# Fitting a nanobody to a charged helical surface

A surface rich in lysine and arginine poses two chemical problems at once. Each side chain ends in a charge that needs water or a polar partner, yet reaches out on a greasy stalk. The site here, on an XRE-family helix-turn-helix transcriptional regulator from Bacillaceae, mixes such residues with acidic and hydrophobic ones.

Target sequence: MENNKTIKIGRLLAKVRSVKRLSQEDVEWASHISRKTISNLENDEQIPNLYTFGKLAKALGMKPSDLLIEIEKNTNYLLVIDQETEEKD

Starting nanobody: QVQLVESGGGLVQPGGSLRLSCAASRSISSFFWMGWYRQAPGKERESVASHFSSGLTHYADSVKGRFTISRDNAKNTVYLQMNSLKPEDTAVYYCTTLEDDETELSWGQGTQVTVSS

Co-folded model of the target and the binder:
């Protein structure tokens, strides 16, 4: 059993929030996601489900598809997905 | 801390155009995000245009179709082309960036744009 690399998207989420000049409280108010959950997401202690992801993206002023593009290009998201679904030789 | 210097502001008549430039003291190829904010008298600073390292761009609704953000990595410069200017575009325009390994924005000192007849 190999150690699995975990998806690390929290730093990207924090960076997007920073460029939008939003506090975690601002995002909480706009998304109805608790500040504790937002903190957990940004510290990679929790992975958002699709619905939470959509609310987060909208609160950040982005289409969910655009936020996903940033995640794909700037995190290990696709790398981890490939590793977990890859068939071995 | 990266240093950002804006230029190209000025007085212009409604319907006119301006091109703002923002020169960076470091290579912008390593920046996660670069953008323009503006602040009109008595108002909060607001996002105008954004350019992510991915190539993705975003614009405030009030400027869509009139403003274009672009970058020239060779010159370490970000541009804001502003066409069809309106009096409501009057503001101080700030260049901003977030480097890959930072969590706080870097800001230029701003350049004044005044749209008036």
């Amino acid at each position: 059993m190999e150690n699995n690399k975990t998806i690390k998207i929290g730093r990207l989420l924090a960076k997007v929030r920073s460029v939008k000049r939003l506090s975690q409280e601002d995002v909480e108010w706009a998304s109805h996601i608790s500040r504790k959950t937002i903190s957990n997401l940004e510290n990679d202690e929790q992975i958002p489900n699709l619905y939470t992801f959509g609310k987060l993206a909208k609160a950040l002023g982005m289409k969910p598809s655009d936020l996903l593009i940033e995640i794909e290009k700037n995190t290990n998201y696709l790398l981890v997905i490939d590793q977990e679904t890859e068939e071995k030789d | 801390q990266v240093q950002l210097v804006e230029s190209g502001g000025g007085l212009v008549q409604p319907g006119g155009s301006l091109r703002l430039s923002c020169a960076a003291s470091r290579s912008i190829s390593s920046f996660f995000w670069m953008g323009w904010y503006r602040q009109a008298p008595g108002k909060e600073r607001e996002s105008v245009a954004s350019h992510f390292s991915s190539g993705l761009t975003h614009y405030a609704d009030s400027v869509k179709g009139r403003f274009t953000i672009s970058r020239d990595n060779a010159k370490n410069t970000v541009y804001l082309q502003m066409n069809s200017l309106k009096p409501e575009d009057t503001a101080v325009y700030y260049c901003t960036t977030l480097e890959d390994d930072e969590t706080e924005l870097s800001w230029g000192q701003g350049t004044q744009v005044t749209v008036s007849s």

Each candidate adds mutations to the parent, the best design so far. All structures and outcomes come from computation, with nothing measured at the bench. Numbering is sequential along each chain, with no antibody scheme, and residues belong to the nanobody unless marked as the target's.

## W to E at position 33, L to R at 98, E to V at 104

W33 and L98 both rest against target V19, with L98 also reaching target K15, while E104 grazes target S18. Replacing all three is predicted to be very harmful. No reliable pose emerges, possibly because charges now sit where hydrophobic groups covered the valine.

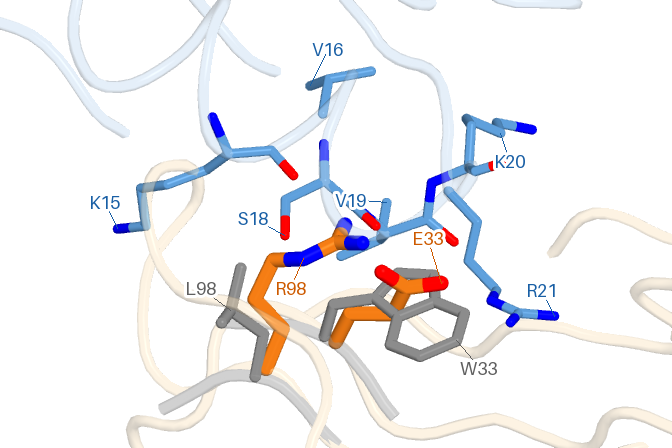
L to R at position 98 and W to E at 33, overlaid on the parent's pose near target K15 and V19, with old side chains gray, new ones orange and target residues blue. These views use one predicted model apiece and draw its polar contacts as dashes; a bond that most other predictions lack is treated as absent in the text.

## H to E at position 58, E to M at 102

H58, in CDR2, lies against target M62, and E102, in CDR3, only brushes target R11 and K15. This candidate is predicted to bind far better and becomes the parent.

E58 forms a salt bridge with target K20, despite sitting near the like charge of target D66. M102 stays peripheral, and F52 loses contact with target M62. The new charge pair is the likeliest explanation, though the mutations are not tested separately.

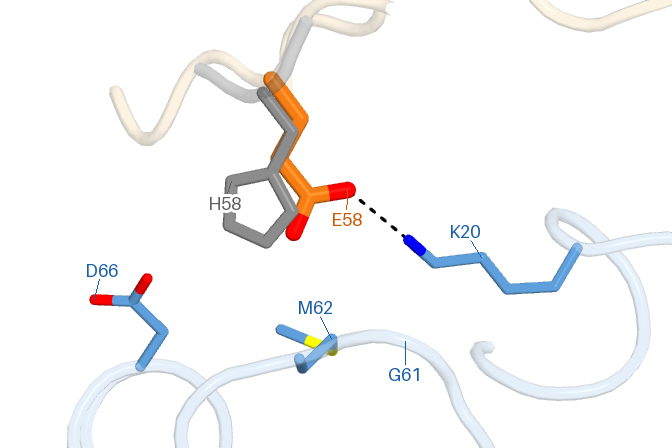
H to E at position 58, with target K20, M62 and D66.

## L to S at position 56, D to S at 101

In this parent, L56 leans on target D66 and D101 skims target R11. The two serines are expected to reduce affinity and are dropped. S56 hardly reaches target I69 and E70, while S101 remains marginal. Lost leucine packing may outweigh the contacts regained between F52 and target M62 and between D100 and target R11.

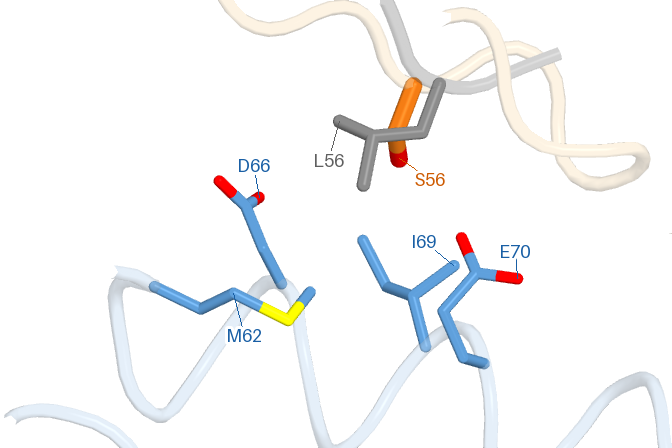
L to S at position 56, with target D66, I69 and E70.

## F to Y at position 52, M to R at 102, T to L at 103

F52 contacts target V19 and E70, M102 sits at the fringe, and T103 makes a backbone hydrogen bond with target S18. The candidate outperforms its parent in silico, so all three mutations carry forward.

Y52 keeps the contact with target E70, R102 stays marginal, and L103 lies along target R11 and K15. Elsewhere, S53 gains a hydrogen bond to target N74, and D100 settles against target K15 while moving its backbone bond to target R11. Leucine plausibly suits the stalks of the basic residues, but the gain belongs to the trio.

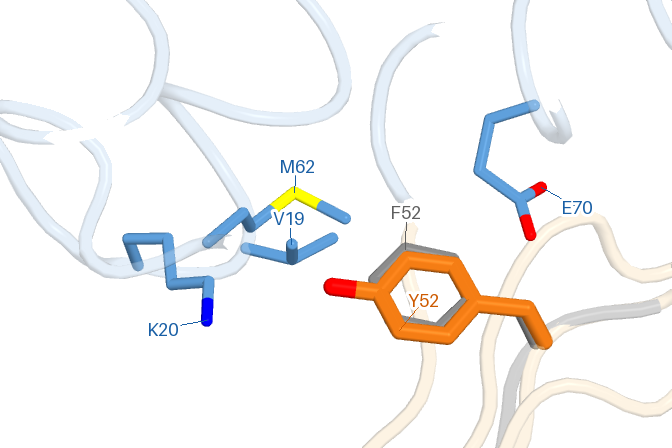
F to Y at position 52, with target V19 and E70.

## S to G at position 30, Y to F at 52

S30 has no stable partner, and Y52 rests on target E70. The pair is predicted to be neutral, and the parent stays. F52 makes the same contact, suggesting that the tyrosine hydroxyl adds little.

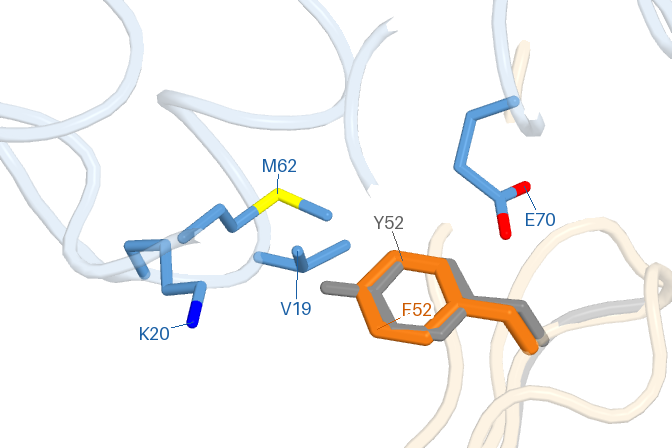
Y to F at position 52, with target V19 and E70.

## S to N at position 53, E to Q at 58, L to W at 98

S53 hydrogen-bonds to target N74, E58 pairs with target K20, and L98 covers target K15 and V19. These mutations are predicted to be strongly deleterious, and the nanobody cannot be placed with confidence. Glutamine removes a charge and tryptophan may be too bulky, so either could be responsible.

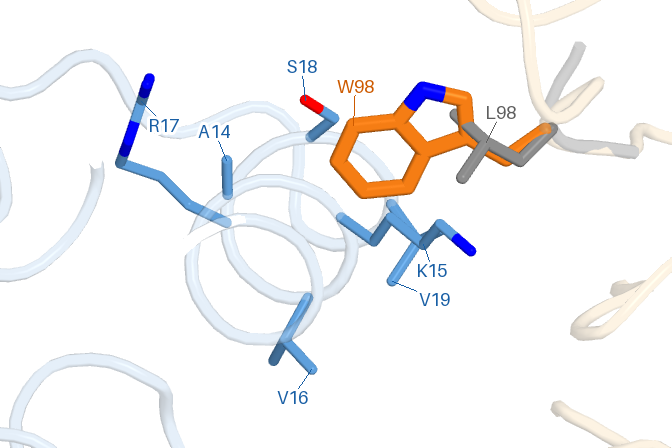
L to W at position 98, overlaid on the parent's pose near target K15 and V19.

## D to E at position 101, L to M at 103

D101 makes a backbone hydrogen bond with target R11, while L103 lies across target R11 and K15. The swap is predicted to be harmless but brings no gain, and is not kept. E101 only grazes the arginine, whereas M103 retains leucine's contacts and adds target A14. Another flexible hydrophobic side chain seems acceptable at 103.

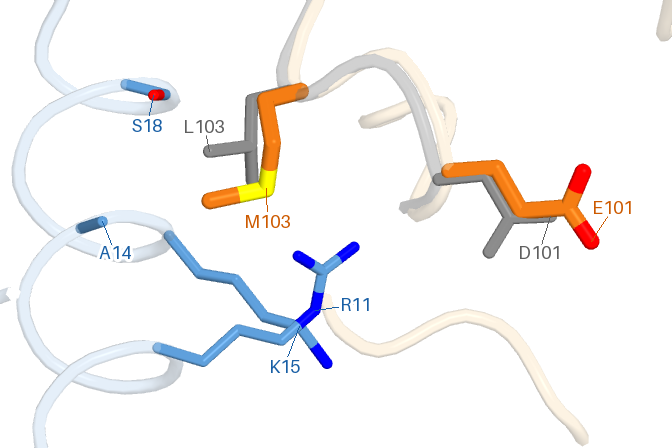
L to M at position 103 and D to E at 101, with target R11, A14 and K15.

## Y to K at position 52, D to G at 101

Y52 sits against target E70, and D101 bonds to target R11. This candidate is predicted to bind far worse and has no dependable pose. Lysine might seem a natural partner for glutamate, but it sacrifices the ring and brings positive charge near target K20. Glycine may also loosen CDR3.

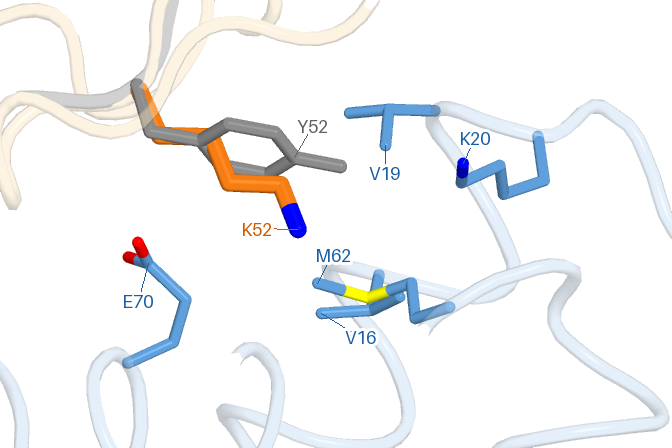
Y to K at position 52, overlaid on the parent's pose near target V19, K20 and E70.

## L to N at position 98, D to E at 100, L to F at 103

All three original residues touch target K15, D100 through a salt bridge. D100 also has a backbone bond to target R11. The mutations are expected to reduce affinity sharply.

N98 retains only target V19, and E100 makes just a backbone bond to target K15. F103 shifts onto target A14 and K15, with a backbone bond to target S18. Losing both the salt bridge and L98's cover over the lysine is a plausible cause.

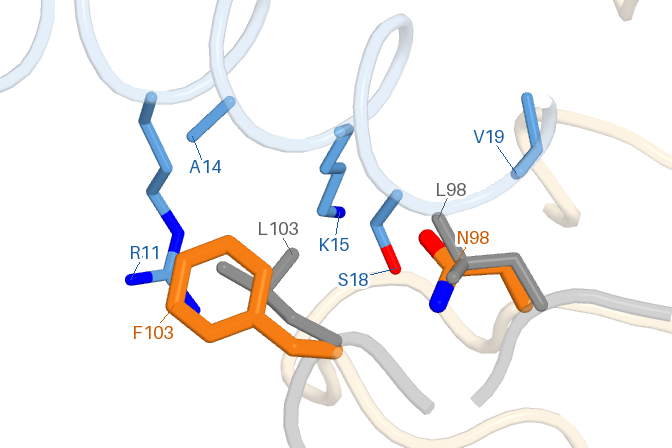
L to F at position 103 and L to N at 98, with target A14, K15 and V19.

## Y to R at position 52, D to I at 101

The contacts in play are again Y52 with target E70 and D101 with target R11. The candidate underperforms badly in silico, leaving no trustworthy geometry. A positive charge may be unwelcome at 52, although both tests of that idea also replace D101.

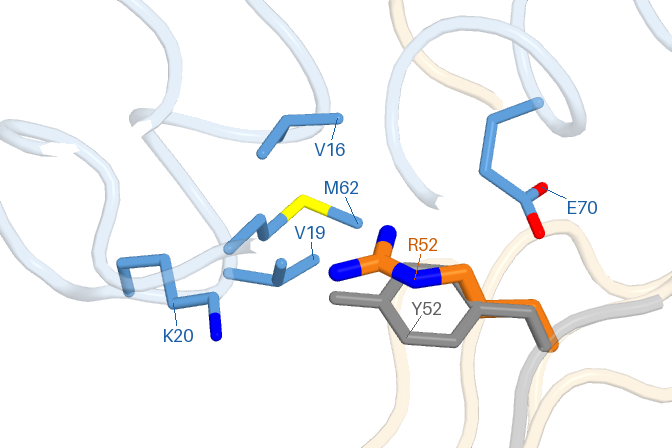
Y to R at position 52, overlaid on the parent's pose near target K20 and E70.

## F to D at position 32, R to D at 102, L to E at 103

F32, in CDR1, nestles among target L12, K15, V16 and N74. R102 brushes target R11, and L103 covers target R11 and K15. The three acids are predicted to be highly harmful, and no convincing complex forms. Complementary charge probably cannot repay the loss of so much hydrophobic packing.

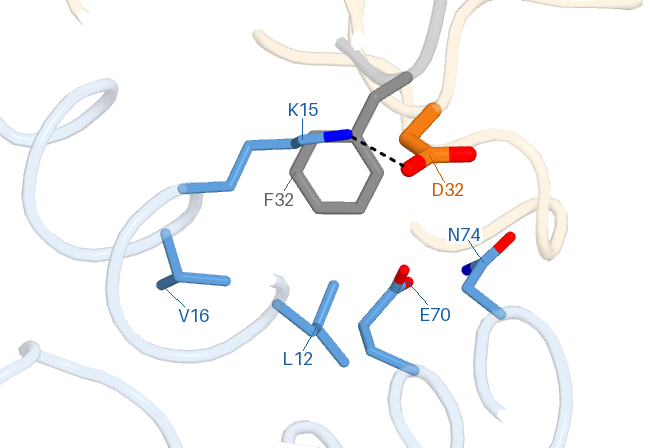
F to D at position 32, with target L12, K15, V16 and N74.

## E to M at position 58, L to Q at 103

E58 holds the salt bridge to target K20, and L103 lines target R11 and K15. The result is predicted to bind much worse. M58 contacts target M62 and Q103 makes a backbone bond to target S18, echoing the starting residues, while D100 trades packing against target K15 for a backbone bond. The lost bridge and lost packing probably both count.

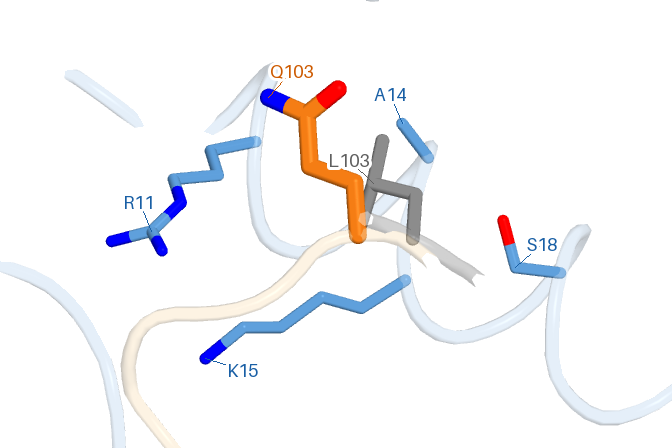
L to Q at position 103, with target R11, K15 and S18.

## L to W at position 98, D to Y at 100

L98 touches target K15 and V19, and D100 pairs with that same lysine. Two aromatics here are predicted to be severely deleterious. With no reliable pose to inspect, crowding and the missing negative charge are only reasonable guesses.

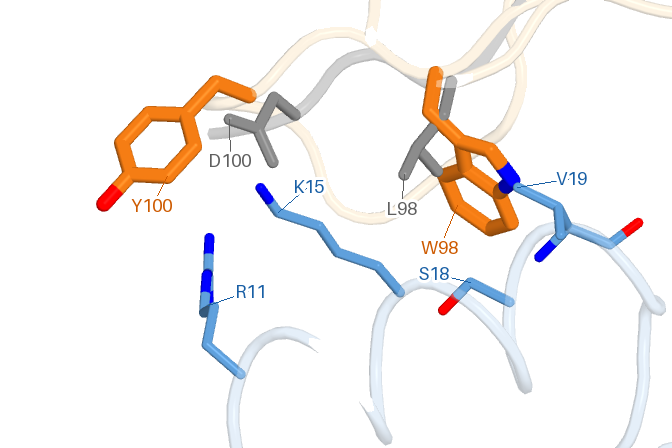
D to Y at position 100 and L to W at 98, overlaid on the parent's pose near target R11, K15 and V19.

## E to D at position 58, D to G at 101

E58 reaches target K20, while D101 bonds to target R11. This pair is expected to reduce affinity greatly, and the binding geometry becomes uncertain. Aspartate may be too short for the salt bridge, but G101 appears in another poor candidate and could equally be responsible.

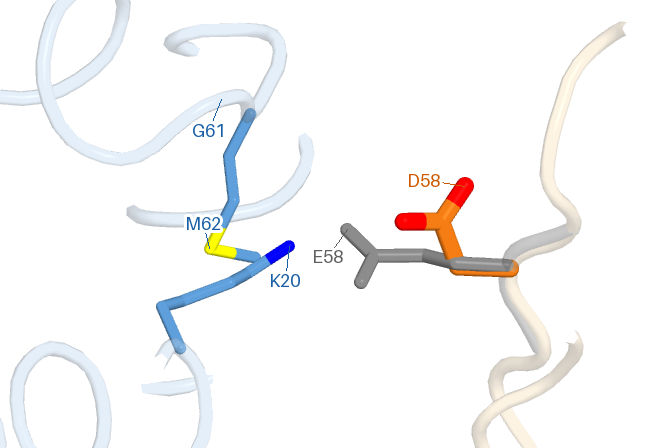
E to D at position 58, overlaid on the parent's pose near target K20, G61 and M62.

## Y to F at position 52, D to E at 100

Y52 contacts target E70, and D100 engages target R11 and K15. The candidate underperforms in silico. E100 has a backbone bond to target K15 but no salt bridge, and extra contacts from F32, F52 and L103 do not compensate. Since F52 was tolerated earlier, suspicion falls on the longer acid.

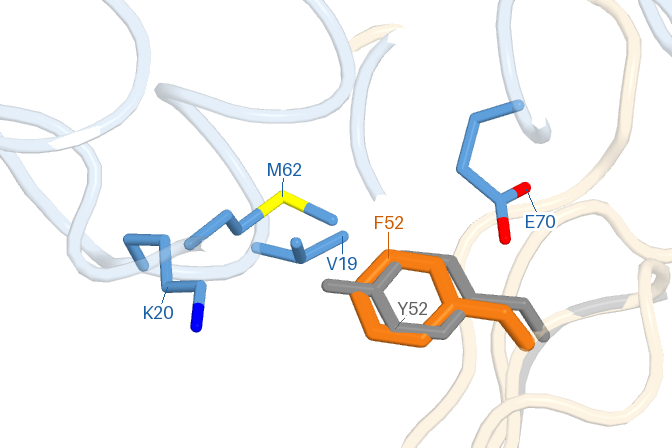
Y to F at position 52, with target V19, K20, M62 and E70.

## M to A at position 34, S to W at 53

M34 has no lasting target contact, and S53 hydrogen-bonds to target N74. Together the mutations are predicted to be beneficial, and both are kept.

Neither new residue touches the target steadily. F32 gains target V19, S54 adds a backbone bond to target K73, and D100 moves its backbone bond from target R11 to K15 while losing its packing there. The loops may settle differently, but the contacts give no direct explanation.

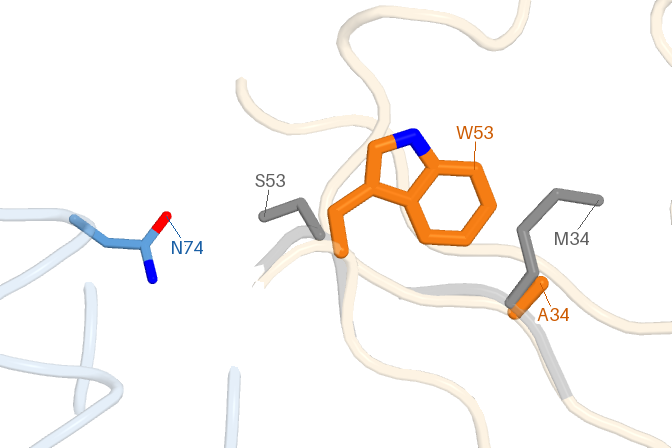
S to W at position 53 and M to A at 34, with target N74.

## What this target wants

That last candidate is the best overall and is predicted to bind far better than the start. It carries A34, Y52, W53, E58, R102 and L103.

Final nanobody: QVQLVESGGGLVQPGGSLRLSCAASRSISSFFWAGWYRQAPGKERESVASHYWSGLTEYADSVKGRFTISRDNAKNTVYLQMNSLKPEDTAVYYCTTLEDDRLELSWGQGTQVTVSS

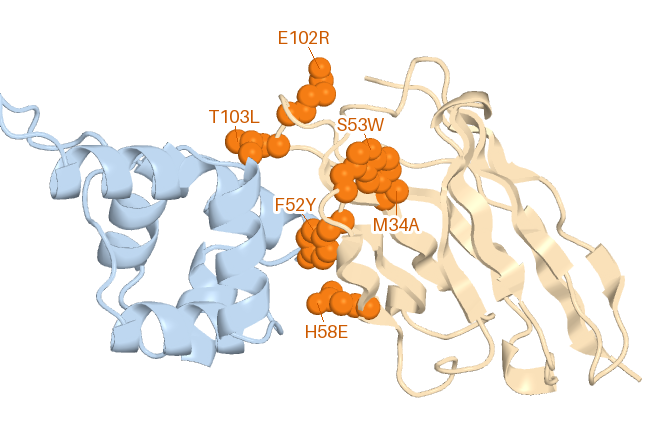
The final complex, with the target pale blue, the nanobody pale orange and its mutated side chains as orange spheres.

The predictions favor hydrophobic cover around target K15 and V19, supplied by F32, W33, L98 and either tyrosine or phenylalanine at 52. Leucine or methionine at 103 extends that cover to target R11, and L56 rests on target D66. Around this center they favor two well-placed acids: glutamate at 58 for target K20 and aspartate at 100 for target K15. Y37, S54, L105 and W107 also contact the target, but no alternatives are tested.

They disfavor charges in place of the hydrophobic contacts, tryptophan or polar residues at 98, altered length or charge in either acid, and glycine or isoleucine at 101. Because every candidate combines mutations, each of these preferences remains an inference.